Interviewer: The target is NAD kinase (nadK) from Syntrophomonas wolfei subsp. wolfei: MKIILVNNRFKENTEKKAQEIAGQLSALNVEVIIDNGLDEPYAGTVDFIMVLGGDGTMLRAARRYGQRAIPVLGVNMGTVGFLSNIEINELAEYLPLILREEYSLEARMMLEVAVFQQQSLLTRVFCLNELLLRSNSPRMLSFALEISGQKLEPYRGDGLIVSTTTGSTAYSLSAGGPIADPQLDAFIVTPVASHIINKRPLVVSPEREISLHLLEEREAIIGIDGQIKMDFGAENRVLIKRAPHPLLMVNLKAKPFFTSIDRSLQRQ

The starting antibody Fv, with each chain numbered sequentially, is: VH: QVQLVESGGGVVQPGRSLRLSCTASGFTFSSYGVHWVRQAPGKGLEWVAAISYEGSNKYYAESVKGRFTISRDNSKNILFLQMDSLRLEDTAVYYCAKDRIYYYGSFYGMDVWGQGTLVTFSS VL: DIQMTQSPSSVSASVGDRVTITCRASQGIKSWLAWYQQKPGKAPKLLIYAASSLQSGVPSRFSGSGSGSDFTLTISSLQPEDFATYYCQQDNYFPLTFGGGTKVEHK

The two are predicted to dock like this:
């Protein structure tokens, strides 16, 4: 059995704990690959991914490994978030179930984001929470949103968020979007400081394609999961689709989404 | 110096055919949608046809559908309008025009126009 | 086809005047409307796109407003070079359609 152990190299307690857990797993004849974010994602075959940390570390693991259909377990090491399933002090209790593959999986939709310069693909990334288009200057943006080839009213404002239902409790919520059940597949399209009176958040079928491009020259940024940013100008467009594979989240311990909403939002 | 130059206009007899050309320079022609727009003497502008950046999507005004064919050669930076079954009401100056932004599935205004080429008829 | 109705068909004005031209679509076109200027013997020139966005290089005395079906082009203080014919055009639906034009001429 081969496991990837994902941690955040900038948090000292997670690095020490990751080494400790790797040692425990090695003693059980489990091969462990540590991904602390320094190196390229491990490309070889693995059976399981264990994420040590909060929602931010899970987001990085999802971007790196989410399209590979590998079970991913979130192990909380402090502040309870939306994406962890068990606590670090419970790992020893659940480890036998992990090794025997006695757990269920919850599918979480991801976005596939393709950024173009003119007609050439620049990059393709996958994300769990959201894409943000925003102004990188005091001036507002003027941009076009197309949904499956149909032009909506021109957008004028600070930007736009396209999120998954998992991302509905992240930046989309702060911008006025709804909280959505993460078991639903949908896009949530949330304007950021729109100057157009009737621009409301949209909930859109995951079968649609969403395209964004600027209508005039402005300094803009594309943000991915709040962790990656790219310059975005008048020569660029972004195309957003449902990713081919959902993130497969391991469920060992019942963690009802709706009963935890207030507690998780307060701790963020 | 973004530029479009039309050619191929002239005097023809009704029912005959004519092919207009538009040569593009100073921009990446293959990234943009392009249009034909005509103007009869003393009259207003009439949109005629448009074509996607790769040439696969073609759109026509009802008045020319079935008679006119828009096409492009991206290797030579040329837009074409094949005009068949010409009628007296097709008398106009024909302009080519570039869409203002990269083609993403729609059109957003025509920011650069050619000088036009005149199509007219002899009796 | 979307019919675009411009009014007035012509206006006589003096340098310094405020000139207002209207354009009505036969059905809603959101804010997908452009304005063009054309002088005799010349190709049209794009002034305004997306109802109210000023094309690069166009003087700020030109402005556009409106959405849905009713749109306005305004020249705040007419200059000698602004005597021309003005066309609106919708680009929300195929076929793309122009208005009939408004001639702004010297009083």

All structures and binding effects here are computed, not measured.

Is heavy-chain Y104D/G105K with light-chain F94R expected to enhance or reduce affinity?

Designer: It is expected to do neither, so the starting design stays. Heavy-chain Y104 only grazes target E146. D104 forms a salt bridge with target R237 but puts its negative charge near E146, which may offset the gain. Unlike the glycine, heavy-chain K105 engages the target, with a backbone hydrogen bond to E146 and a salt bridge to E209. Light-chain R94 just brushes target G149.

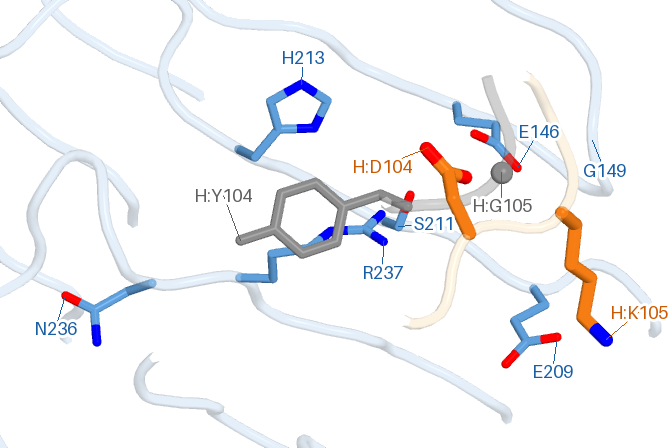
Heavy-chain Y104D/G105K near target E146, E209 and R237, with old side chains gray, new ones orange and target residues blue. Each close-up shows one of several predicted models, with close polar atoms joined by dashes; the text goes by what most predictions agree on, which may be fewer bonds.

Interviewer: Should heavy-chain Y104H/G105K with light-chain F94R go into affinity maturation?

Designer: It is optional; predicted binding is about the same, and the mutant is not kept. Heavy-chain H104 fits against target E146, S211, H213 and R237, hydrogen-bonding to H213, while K105 repeats its contacts. Light-chain R94 bonds to the backbone of target G149. Heavy-chain Y53 and Y108 lose some packing, but the contacts do not clearly explain why so many additions bring no gain.

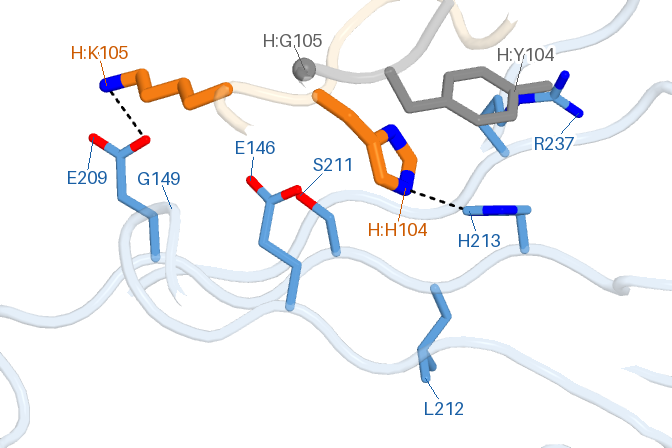
Heavy-chain Y104H/G105K near target E146, E209, H213 and R237.

Interviewer: Characterise the effect of heavy-chain Y104G/G105K on binding.

Designer: Neutral: modelled binding is essentially unaltered. Heavy-chain G104, with no side chain, only skims target E146 and R237. The lysine again reaches target E146 and E209, so those contacts do not guarantee a gain.

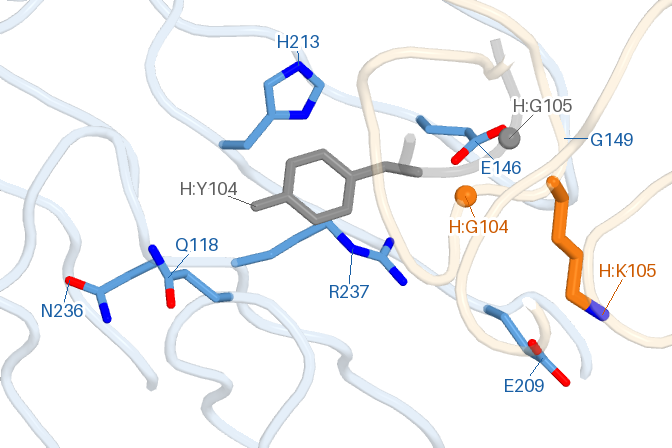
Heavy-chain Y104G/G105K near target E146, E209 and R237.

Interviewer: Is heavy-chain Y104S/G105K with light-chain S53N expected to enhance or reduce affinity?

Designer: It is expected to enhance it greatly, making this the best design so far. Heavy-chain S104 hydrogen-bonds to target E146, and K105 engages E146 and E209. A small, uncharged hydroxyl plausibly suits that crowded carboxylate. Light-chain position 53 trades a hydrogen bond with target R156 for packing against L215. Heavy-chain Y32 also gains contact with target Q119, and heavy-chain I101 with target R237. All three substitutions carry forward and share the credit.

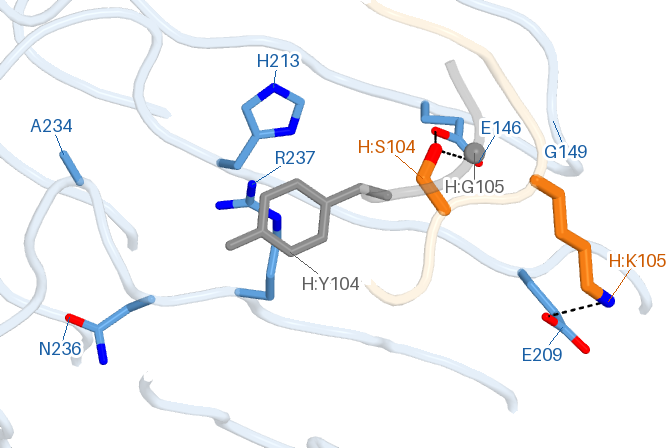
Heavy-chain Y104S/G105K near target E146, E209 and H213.

Interviewer: Should heavy-chain S104K/K105G with light-chain N53S go into maturation?

Designer: No; it seems to undermine predicted binding severely. Moving the lysine one place along loses both hydrogen bonds to target E146 and the salt bridge to E209. Light-chain S53 shifts from target L215 to E216. I infer that a positive charge somewhere near this acidic patch cannot replace well-placed hydrogen bonds.

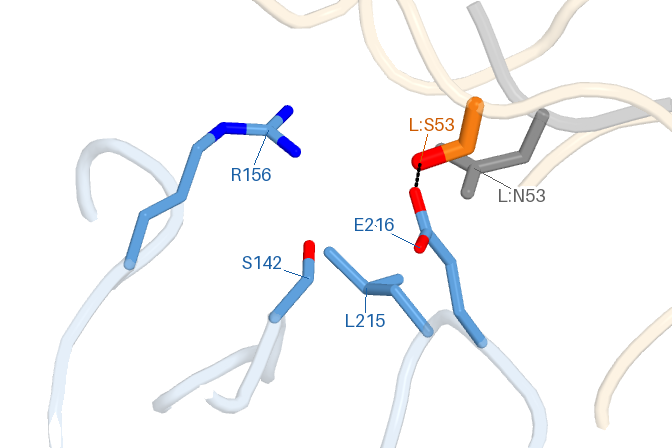
Light-chain N53S near target S142, R156, L215 and E216.

Interviewer: Characterise heavy-chain Y103H with light-chain N53S/F94R.

Designer: Slightly unfavourable in the predictions, so it is dropped. Heavy-chain H103 still lies against target F116 and Q119, but bonds to R237 instead of the Q119 backbone. Light-chain S53 replaces packing against target L215 with a bond to its backbone, and light-chain R94 hardly reaches target G149. Restoring that serine costs little here, hinting that heavy-chain S104 and K105 supply much of the earlier gain.

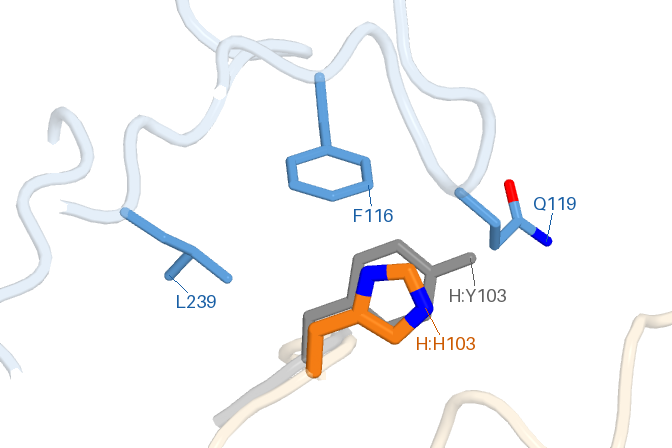
Heavy-chain Y103H near target F116, Q119 and L239.

Interviewer: Would you expect heavy-chain S104D with light-chain N53K/F94R to raise or lower affinity?

Designer: I would expect it to fall sharply. The mutant has no reliable predicted placement, so its contacts are unknown. Aspartate removes the hydroxyl that bonds to target E146 and could repel that glutamate, while lysine puts a charge where asparagine meets hydrophobic target L215. Either might contribute.

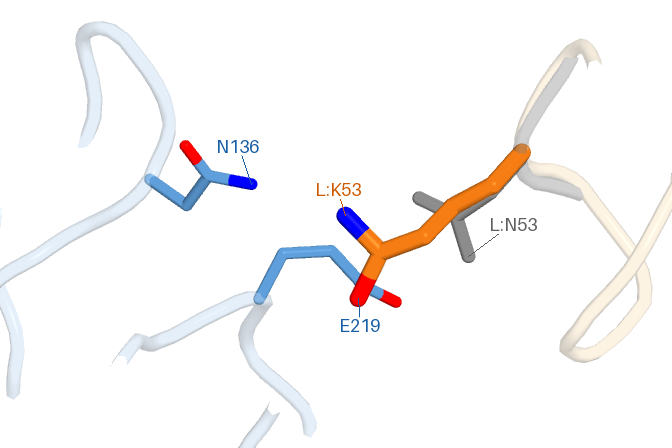
Light-chain N53K near target N136 and E219, with the old binder overlaid on the new pose.

Interviewer: Should heavy-chain S106A with light-chain N53H/Q89L/F94R go into maturation?

Designer: Yes; it seems to boost predicted binding slightly and becomes the best design so far. Light-chain H53 keeps the contact with target L215, adds E216 and hydrogen-bonds to S142; a polar ring may suit this mixed surface. Heavy-chain A106 stays against target E146 and K151 but loses serine's bond to the G149 backbone, which light-chain R94 now bonds to. Light-chain position 89 makes no lasting target contact either way. No single substitution can be credited.

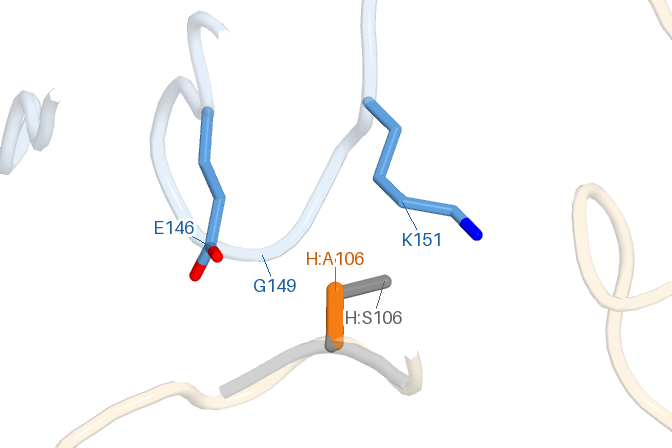
Heavy-chain S106A near target E146, G149 and K151.

Interviewer: How would you characterise heavy-chain F107H with light-chain L89Q?

Designer: Neutral: computed binding hardly moves, and neither is kept. Heavy-chain position 107 bonds to target K151 through its backbone, which either residue can supply. Light-chain Q89 stays clear of the target. Light-chain R94 loses its bond to target G149, suggesting that bond is dispensable.

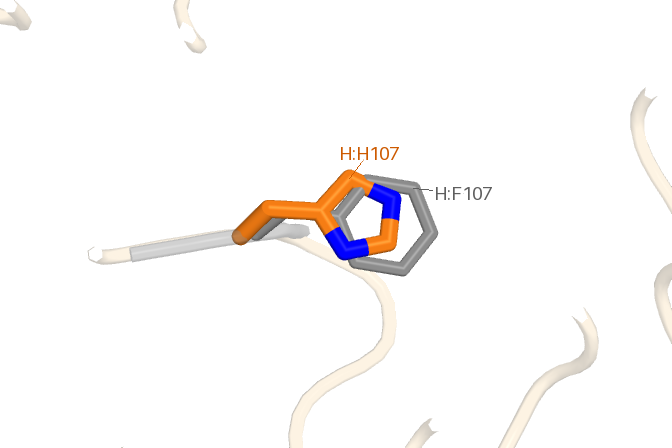
Heavy-chain F107H, with no target residue near enough to draw.

Interviewer: Is heavy-chain K105H with light-chain L54R/L89Q expected to be enhancing or reducing?

Designer: Expected to be neither, so it is set aside. In the best design so far, heavy-chain K105 already lacks its salt bridge to target E209, and histidine preserves the remaining backbone bond to E146. The lysine's charge therefore looks unnecessary. Neither light-chain position steadily contacts the target, before or after.

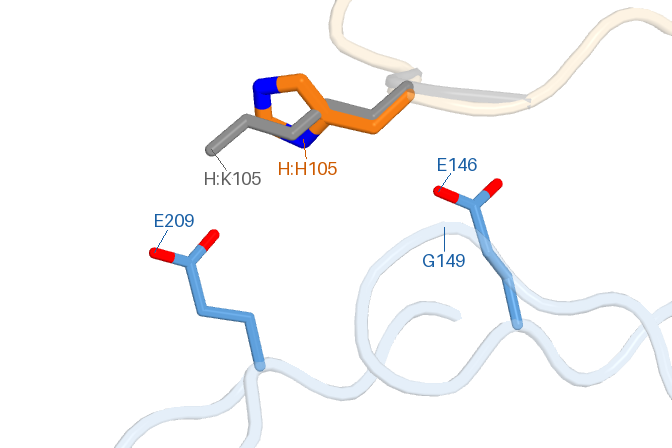
Heavy-chain K105H near target E146, G149 and E209.

Interviewer: Does heavy-chain S31F with light-chain L89Q belong in the maturation round?

Designer: It is optional; predicted binding seems unaffected, and it is left out. Heavy-chain F31 rests against target Q119 just as serine does, so the larger ring finds no new partner. Light-chain W32 gains packing with target L152, while heavy-chain T28 and Y102 lose contact with target Q119 and Q118, respectively.

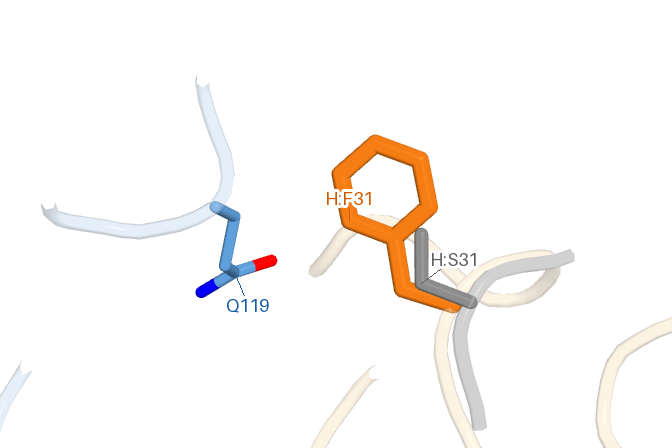
Heavy-chain S31F near target Q119.

Interviewer: Characterise heavy-chain Y32F/K105H with light-chain A34N/L54R.

Designer: Favourable: predicted binding improves slightly, and all four carry forward. Heavy-chain F32 loses tyrosine's hydrogen bond to target Q119 but keeps the packing, and heavy-chain H105 retains the backbone bond to target E146. Neither light-chain substitution makes a steady target contact, though light-chain H53 gains a hydrogen bond to target E216. The benefit may be indirect; the contacts do not settle it.

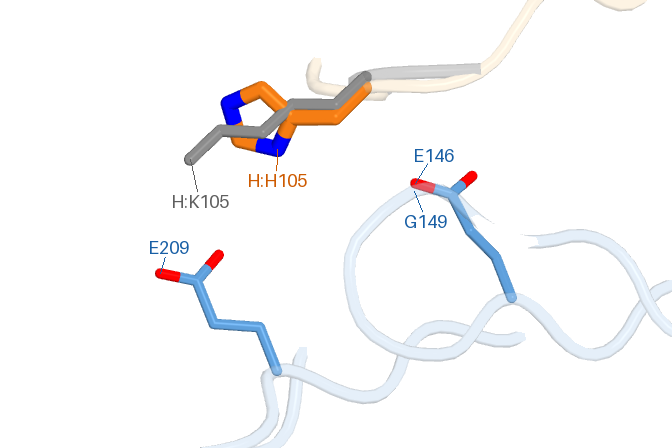
Heavy-chain K105H beside target E146, G149 and E209.

Interviewer: Is heavy-chain H105Q with light-chain W32I expected to enhance or reduce affinity?

Designer: It is expected to reduce it greatly, and no dependable pose emerges. Light-chain W32 spreads across target A144, K151, P154 and L215 and hydrogen-bonds to the L152 backbone. Isoleucine has neither the broad ring nor its NH donor. That loss is the likelier cause, since glutamine could still offer a backbone bond to target E146, but the two are not separated.

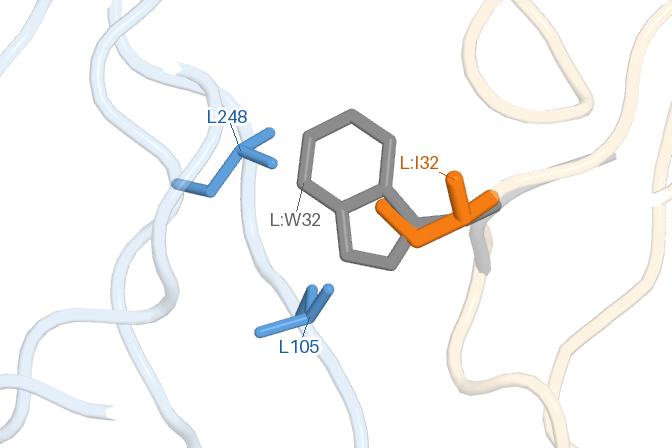
Light-chain W32I near target L105 and L248, with the old binder overlaid on the new pose.

Interviewer: Should heavy-chain F32R/I101L with light-chain W32D go into maturation?

Designer: No; predicted binding is far weaker, and the pose is again uncertain. Aspartate puts a small, charged group in place of tryptophan's broad surface. The heavy-chain substitutions may also disturb the packing of F32 against target Q119 and of I101 against target H213 and R237. Both mutants lacking the tryptophan fare badly, which implicates it without isolating it.

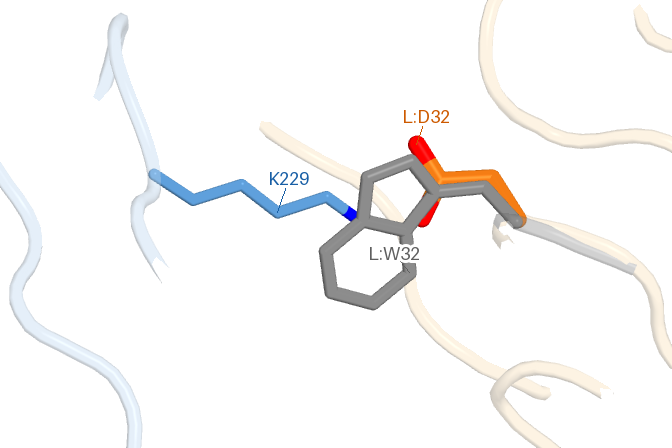
Light-chain W32D near target K229, with the old binder overlaid on the new pose.

Interviewer: Which design is best overall?

Designer: The one with heavy-chain Y32F/Y104S/G105H/S106A and light-chain A34N/S53H/L54R/Q89L/F94R. It is predicted to bind far better than the start, with a confidently modelled interface. Its sequence is: VH: QVQLVESGGGVVQPGRSLRLSCTASGFTFSSFGVHWVRQAPGKGLEWVAAISYEGSNKYYAESVKGRFTISRDNSKNILFLQMDSLRLEDTAVYYCAKDRIYYSHAFYGMDVWGQGTLVTFSS VL: DIQMTQSPSSVSASVGDRVTITCRASQGIKSWLNWYQQKPGKAPKLLIYAASHRQSGVPSRFSGSGSGSDFTLTISSLQPEDFATYYCLQDNYRPLTFGGGTKVEHK

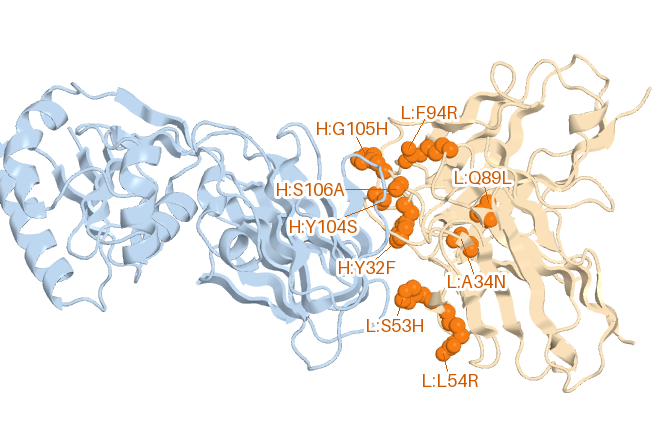
The final complex, with the target pale blue, the binder pale orange and side chains that differ from the start as orange spheres.

Interviewer: What does this target want from a binder?

Designer: The predictions favour well-placed hydrogen bonds around target E146. The heavy chain supplies them from a small hydroxyl at 104, the backbone of lysine or histidine at 105, and Y108. Heavy-chain aromatics at 32, 102 and 103 cover the target patch around F116 and Q119, while heavy-chain I101 lies against target H213 and R237.

On the light chain, they favour keeping tryptophan at 32 against target K151, P154 and L215, with light-chain D91 pairing with that lysine's charge. Light-chain position 53 seems best filled by a polar residue that also packs against target L215, such as histidine.

They argue against replacing light-chain W32 or exchanging heavy-chain S104 for a charged residue, although both warnings come from combined substitutions. Extra contacts alone, even salt bridges, do not ensure better predicted binding.